# Changing an antibody against a PDZ domain-containing protein

The target is a PDZ domain-containing protein from Acidipila sp. EB88: MAEFFGVHTRGGLLVTVVNAGSPAANAGLAAGDVIVRASNRPVNSRSALAHAIRIGKGDAIPLAVLRDHREFILTLLPEKRKKF

The starting antibody Fv, numbered sequentially along each chain, is: VH: EVQLVQSGAEVKKPGESLNISCKASGYNFALYPIAWVRQLPGKGLEWMGIIFALFDFIRYSPSFQGQVTISADKSISTAYLQWRSLKASDSAVYYCARFLGVSGPKILWGRGTLVTVSS VL: QSVLTQPPSVSGAPGQRVTISCAGSSSNIGAGNNVYWYQQLPGTAPKLLIYGSSNRASGVPDRFSGSKSGTSASLAITGLQAEDEADYYCQSYDFKSPTVLVFGTGTKVTVL

This is the structural model for those sequences.
Amino acid sequence: MAEFFGVHTRGGLLVTVVNAGSPAANAGLAAGDVIVRASNRPVNSRSALAHAIRIGKGDAIPLAVLRDHREFILTLLPEKRKKF
Amino acid sequence: EVQLVQSGAEVKKPGESLNISCKASGYNFALYPIAWVRQLPGKGLEWMGIIFALFDFIRYSPSFQGQVTISADKSISTAYLQWRSLKASDSAVYYCARFLGVSGPKILWGRGTLVTVSS
Amino acid sequence: QSVLTQPPSVSGAPGQRVTISCAGSSSNIGAGNNVYWYQQLPGTAPKLLIYGSSNRASGVPDRFSGSKSGTSASLAITGLQAEDEADYYCQSYDFKSPTVLVFGTGTKVTVL
């Protein structure tokens, strides 16, 4: 999990809290950001994001994010918990 | 193996066009950003711009906006840096580099492409 | 356009310690963004030396160390050796920059 709390909105997933030291914090995600896509899939819920992360199998997850009326791409590197 | 292979050195005249390439292998090209970096003779490293191929998302440093075109072809895992009309002041080494967001150890540099533009 | 400021050059005798400063701002290093250091030997591509502000890349000797505090970062080289003569660049992230990327101005290390 990316270690943040977010709320569904019509425009995407609004980030409300980002835990310090988390993959989300390390990717540069901040409270007030709206995640609109992950790995080229629309995202409007935490479950949609979790699904994108799971499909990525530990590889990088590009996030399209709106901040201060600007679009950024942030690269999320999930924590790897894979066996062996 | 994970690598970035840049196209070979170029000797060009002012006014000519140029397209140099950076071919990625050993990883999923679309998921990682590629940045282009210029190094003028005897000078430091300068960001030119960055591309996230998955989203067709391109951003230029202000000094390079309108001066070059950055693009990518995901089907062959290749990023490009293009000039419509070269100037002598474009003589430099150009690096492509894969960067991972704001964190992480997966930073990878190409070996550079020397571009010489002279009359 | 944002830039991280480094001294143009530093020098030291073999065996000495040198430090390279990397001065940023509240929008980059001061925002808590990680700092990276690259070593560039003459005629070669830059090589990753330090990532995540203080972690050495694979194969980098432990005489290289990185740190950050406030809006600045520092690279220290202890036990200076002739092969350490190179250009060194810090790098961080700045979300006020269109590319999000910001380089240091570069420091030439000379071994006396």

All structures and effects here are computed predictions, and none is measured.

## Heavy-chain Y32G

Q: True or false: heavy-chain Y32G would boost predicted affinity.

A: False; predicted affinity falls sharply. In CDR-H1, Y32 hydrogen-bonds to target D59 and rests against D59 and A60. Glycine has no side chain to do either, and the variant finds no reliable binding position. The tyrosine probably anchors this loop, and the starting design remains the template.

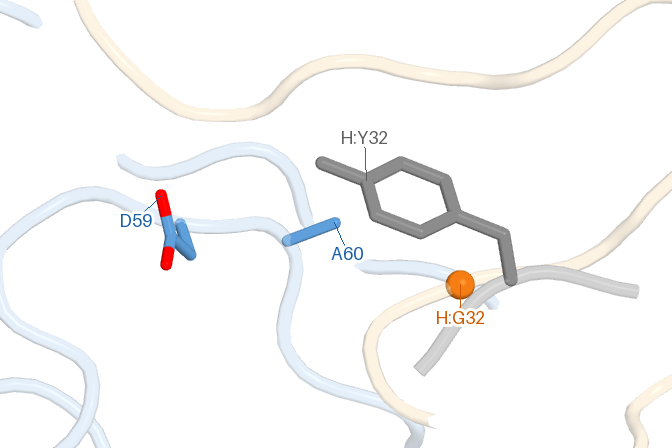
Heavy-chain Y32G beside target D59 and A60, with the old side chain gray, the new residue orange and the target blue. Here and below, any dashes link polar atoms that lie close in one sampled model; the text goes by what most predictions agree on, which may be fewer bonds.

## Heavy-chain Y32N/L54P/G101L

Q: What does heavy-chain Y32N/L54P/G101L do to predicted affinity?

A: It lowers it greatly, leaving the complex uncertain. Asparagine lacks the reach of Y32, proline constrains CDR-H2 where L54 meets target S39, N40 and P62, and leucine adds bulk where G101 grazes target T75. Any of these could be responsible, and none is kept.

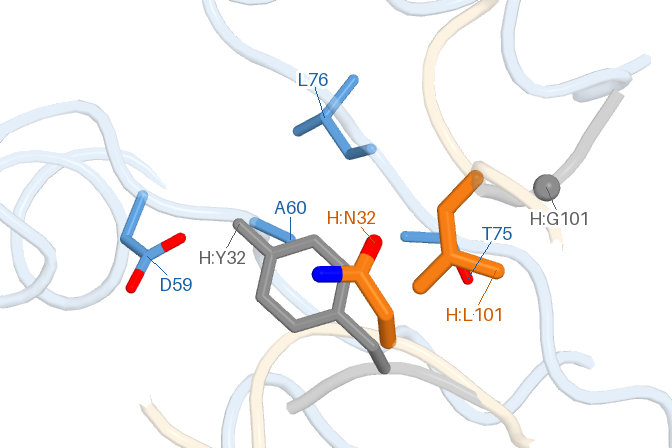
Heavy-chain Y32N and G101L, overlaid on the template's pose, near target D59, A60, T75 and L76.

## Heavy-chain V102P

Q: Should heavy-chain V102P be avoided?

A: No, it boosts predicted binding. Valine and proline at this CDR-H3 position both lie against N26 and A27 in a target helix, so the contacts do not explain the gain. This design becomes the template.

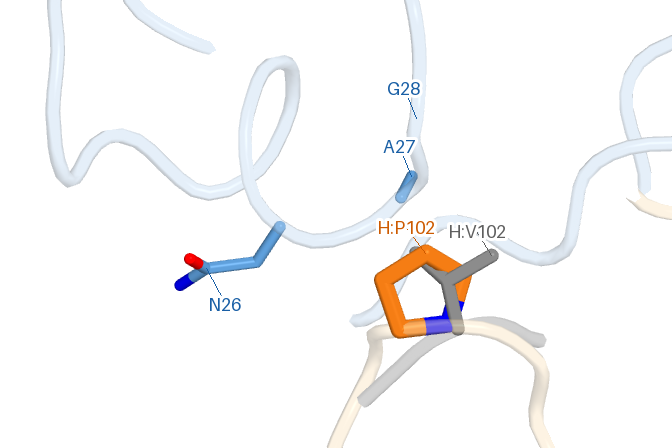
Heavy-chain V102P beside target N26, A27 and G28.

## Light-chain T99N

Q: I only have budget for variants predicted to improve binding. Does light-chain T99N qualify?

A: It doesn't; predicted binding drops steeply. T99 in CDR-L3 sits against F72 and I73 on a target strand. With asparagine in this template, no dependable arrangement emerges, so there are no new contacts to explain the loss. The template keeps threonine.

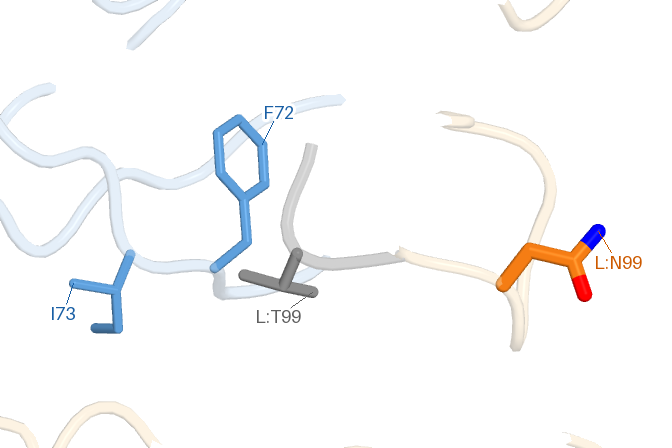
Light-chain T99N, overlaid on the template's pose, near target F72 and I73.

## Light-chain F95Y

Q: Should light-chain F95Y go into the affinity-maturation round?

A: It is optional; predicted binding seems unaffected. Both residues make a backbone hydrogen bond to target R67, and tyrosine also leans against that arginine. A backbone bond needs no particular side chain, which may explain the tolerance. F95 stays.

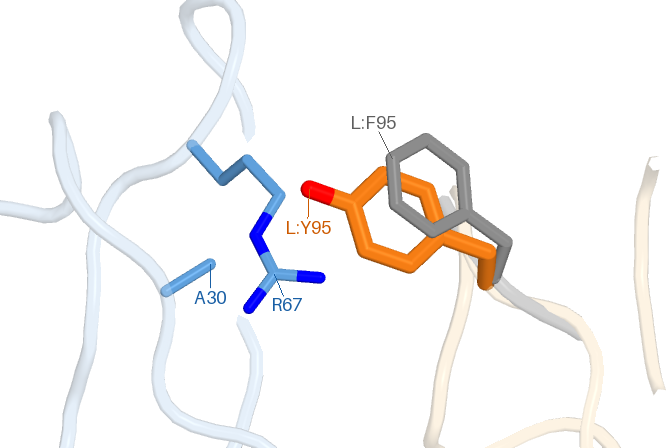
Light-chain F95Y beside target A30 and R67.

## Heavy-chain F52H/P102Y/S103N

Q: True or false: heavy-chain F52H/P102Y/S103N would boost predicted affinity.

A: False; it stays about level. H52 keeps phenylalanine's contact with target I73 and adds P62, while Y102 extends from target N26 and A27 to G28. N103 still hydrogen-bonds to target N26, replacing the backbone-to-backbone bond of S103.

Elsewhere, light-chain F95 gains target F72 and L74, but heavy-chain F57 and light-chain P98 lose F72. Gains and losses may cancel, and the template stands.

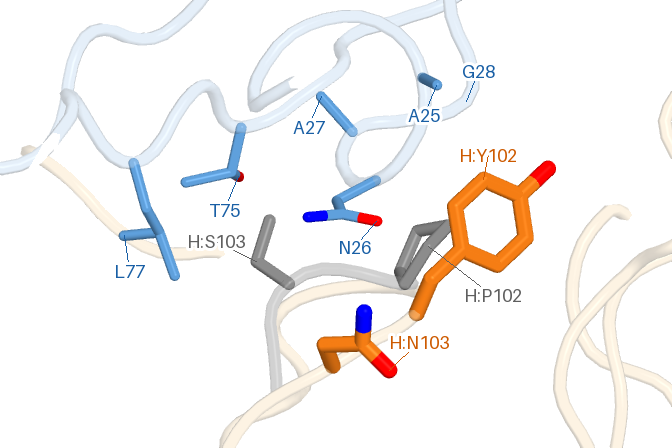
Heavy-chain P102Y and S103N near target N26, A27, G28 and L77.

## Heavy-chain N28E/L54E

Q: What does heavy-chain N28E/L54E do to predicted affinity?

A: It lowers it drastically, with no convincing placement on the target. N28 only brushes target D59, which could repel a glutamate. The other glutamate brings charge to where leucine covers target S39, N40 and P62. Either could hurt, and both are dropped.

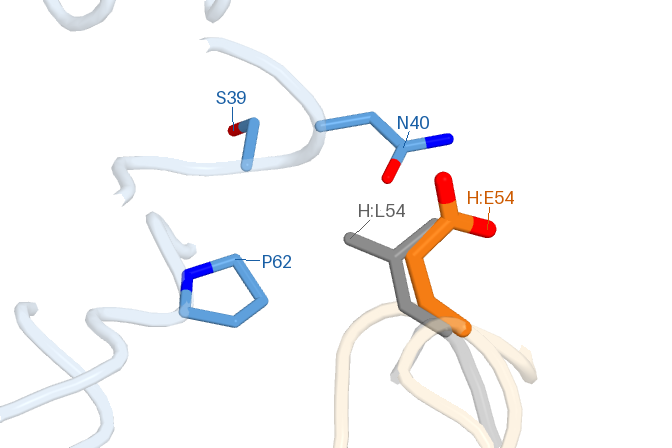
Heavy-chain L54E, overlaid on the template's pose, near target S39, N40 and P62.

## Heavy-chain A30T

Q: Should heavy-chain A30T be avoided?

A: Yes, predicted binding drops. This CDR-H1 alanine has no consistent contact with the target, and threonine only skims target P62. So little contact does not account for the loss, though a branched side chain might disturb the loop. Alanine stays.

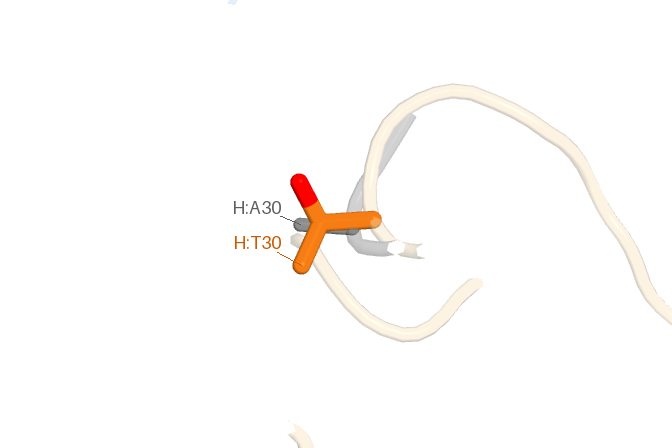
Heavy-chain A30T, with no target residue close enough to be drawn.

## Heavy-chain F55L/S103F

Q: With a budget only for predicted improvements, does heavy-chain F55L/S103F qualify?

A: It doesn't; predicted binding goes far down. F55 in CDR-H2 spreads over target R37, P62, L63 and I73. Leucine holds P62 and I73 and reaches N40, but gives up R37 and L63. F103 lies against target N26 and A27 without serine's backbone bond to N26.

The smaller cover at 55 and the lost bond at 103 are both plausible causes, and neither change is kept.

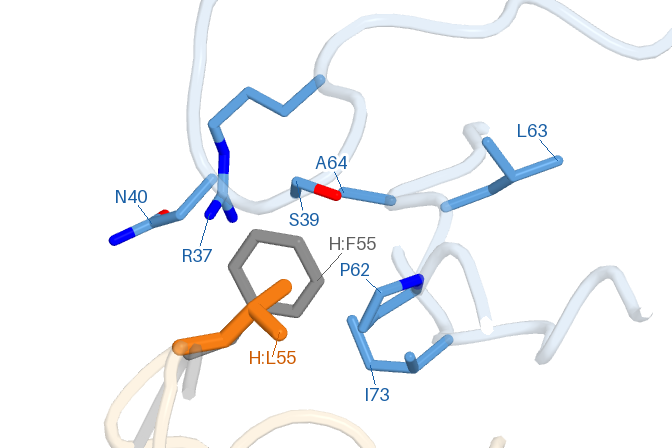
Heavy-chain F55L among target R37, N40, P62, L63 and I73.

## Heavy-chain L31F/L54N

Q: Should heavy-chain L31F/L54N go into the affinity-maturation round?

A: No; it seems to undermine predicted binding severely, and the complex is poorly defined. Both leucines touch target P62, with L31 also meeting D59 and L54 meeting S39 and N40. A larger ring might crowd this patch, or a polar amide might cover it poorly. The template keeps both leucines.

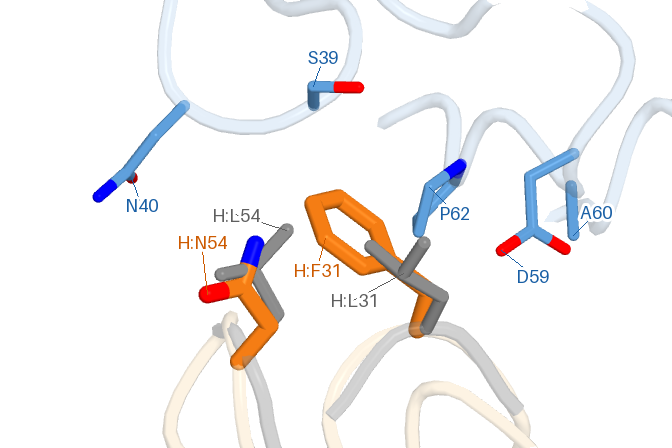
Heavy-chain L31F and L54N, overlaid on the template's pose, near target S39, N40, D59 and P62.

## Heavy-chain S103L with light-chain P98L

Q: True or false: heavy-chain S103L with light-chain P98L would boost predicted affinity.

A: False; it falls a long way. L103 touches target N26 but loses serine's backbone bond to it. In CDR-L3, P98 rests on target F72 and L74, whereas leucine makes no lasting contact. Hydrophobic bulk apparently cannot make up for loop fit here, although either change could be the cause. Both are discarded.

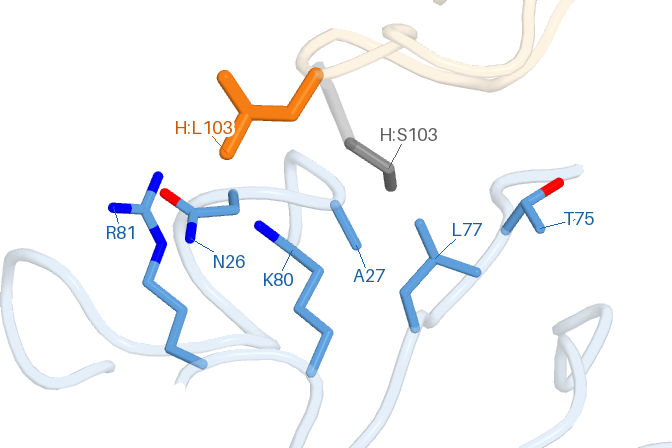
Heavy-chain S103L near target N26, A27, T75 and L77.

## Heavy-chain F52Q/G104S

Q: What does heavy-chain F52Q/G104S do to predicted affinity?

A: It raises it. Glutamine meets target I73 as phenylalanine does, suggesting that this contact needs no ring. S104 just reaches target L77, where glycine has no regular partner.

The surroundings shift too: heavy-chain L31, Y32 and F57 pick up target A60, T75 and E71 respectively. Y32 stops packing against D59, and light-chain P98 leaves F72 and L74. Neither change can be credited alone, and both enter the template.

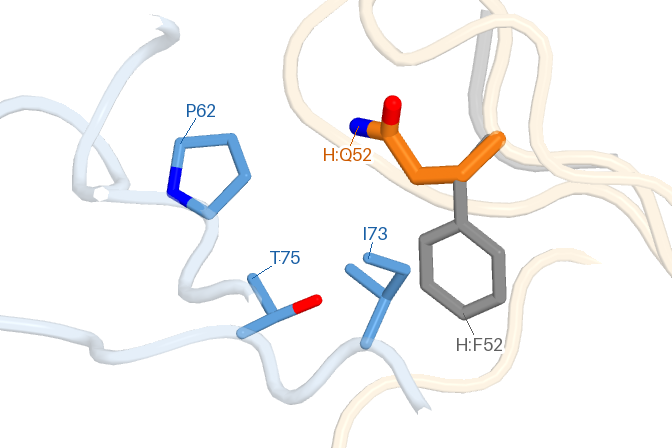
Heavy-chain F52Q beside target P62, I73 and T75.

## Heavy-chain S104T with light-chain K96Y/T99N

Q: Should heavy-chain S104T with light-chain K96Y/T99N be avoided?

A: No, it boosts predicted binding. T104, like serine, only grazes target L77. Y96 trades lysine's salt bridge with target D68 for packing against it. T99 has no stable contact in this template, but N99 nestles against target F72 and I73 and hydrogen-bonds to the I73 backbone, a good use of an amide beside a strand.

Heavy-chain K106 also gains target L77, and light-chain F95 shifts from target R70 and F72 to A30 and R67. T99N alone fares badly in the earlier template, so its effect seems to depend on context. All three changes are carried forward, their shares unknown.

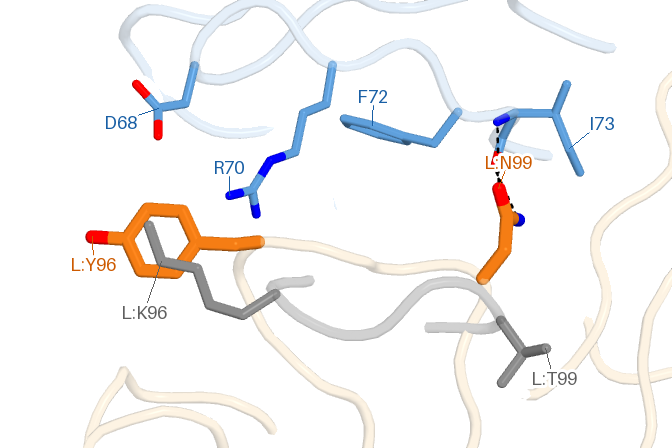
Light-chain K96Y and T99N near target D68, R70, F72 and I73.

## Heavy-chain P102L

Q: If I can only afford predicted improvements, does heavy-chain P102L qualify?

A: It doesn't; predicted binding is flat. Leucine keeps proline's contact with target G28 and adds a backbone-to-backbone hydrogen bond with N26, using an NH that proline lacks. Perhaps offsetting this, heavy-chain Y32 and L100 lose target T75 and L77 respectively, and light-chain N99 stops packing against I73. Proline stays.

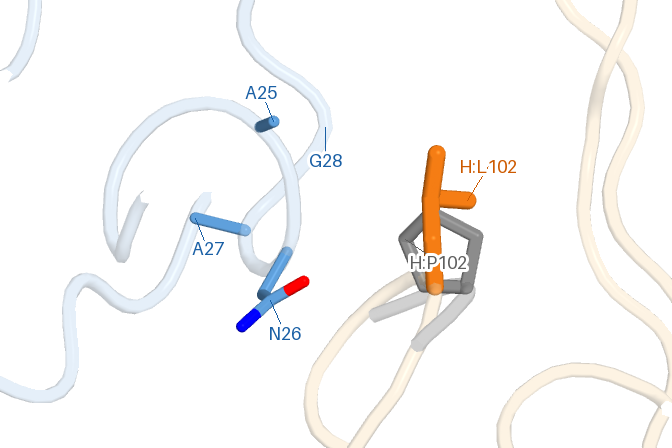
Heavy-chain P102L beside target A25, N26, A27 and G28.

## Heavy-chain Y32F/T104D with light-chain P98D

Q: Should heavy-chain Y32F/T104D with light-chain P98D go into the affinity-maturation round?

A: No; it seems to weaken predicted binding badly. F32 still touches target A60 and T75, but loses L77 and, lacking a hydroxyl, the hydrogen bond to D59. D104 puts a charge near target L77, with contact as faint as before. D98 loses proline's contact with target F72.

Heavy-chain L100 and S103 gain hydrogen bonds, apparently too little to compensate. The missing hydroxyl and the new charges are all suspects, and the template is unchanged.

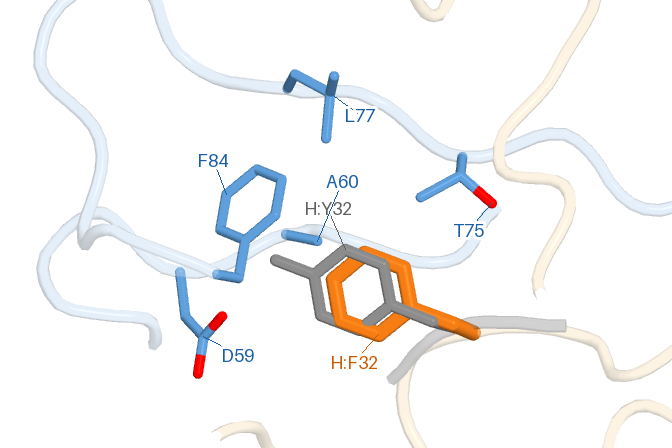
Heavy-chain Y32F near target D59, A60, T75 and L77.

## The resulting design

The best design carries heavy-chain F52Q/V102P/G104T and light-chain K96Y/T99N. It is predicted to bind far better than the start, with a confidently modelled interface.

Its sequence is: VH: EVQLVQSGAEVKKPGESLNISCKASGYNFALYPIAWVRQLPGKGLEWMGIIQALFDFIRYSPSFQGQVTISADKSISTAYLQWRSLKASDSAVYYCARFLGPSTPKILWGRGTLVTVSS VL: QSVLTQPPSVSGAPGQRVTISCAGSSSNIGAGNNVYWYQQLPGTAPKLLIYGSSNRASGVPDRFSGSKSGTSASLAITGLQAEDEADYYCQSYDFYSPNVLVFGTGTKVTVL

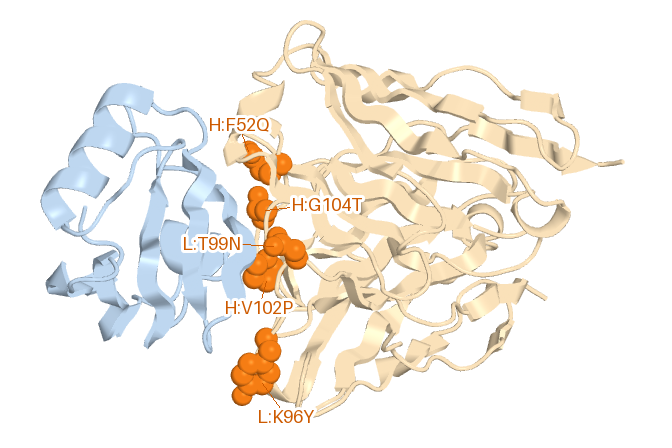
The whole final complex, with the target pale blue, the binder pale orange and the side chains that differ from the start as orange spheres.

## What this target wants

The predictions favor heavy-chain tyrosine at 32, bonding to target D59 while its ring meets A60, T75 and L77. They favor hydrophobic cover around it: heavy-chain L31 by target P62, L54 by S39 and N40, F55 across R37, P62, L63, A64 and I73, and F57 on F72 and I73. Heavy-chain 52 accepts polar glutamine.

In CDR-H3, proline or leucine suits 102 beside target G28, serine suits 103 beside N26, and L100 and K106 flank L77. On the light chain, the favored set is an aromatic at 95 by target R67, tyrosine at 96 by D68, proline at 98 on F72, and asparagine at 99 bonding to the I73 backbone, this last only in the later context.

The predictions disfavor heavy-chain Y32G and A30T. Designs that replace heavy-chain L54 or F55, put large hydrophobic residues at heavy-chain 103, replace light-chain P98 or add acidic side chains also fare poorly, though always with several changes sharing the blame.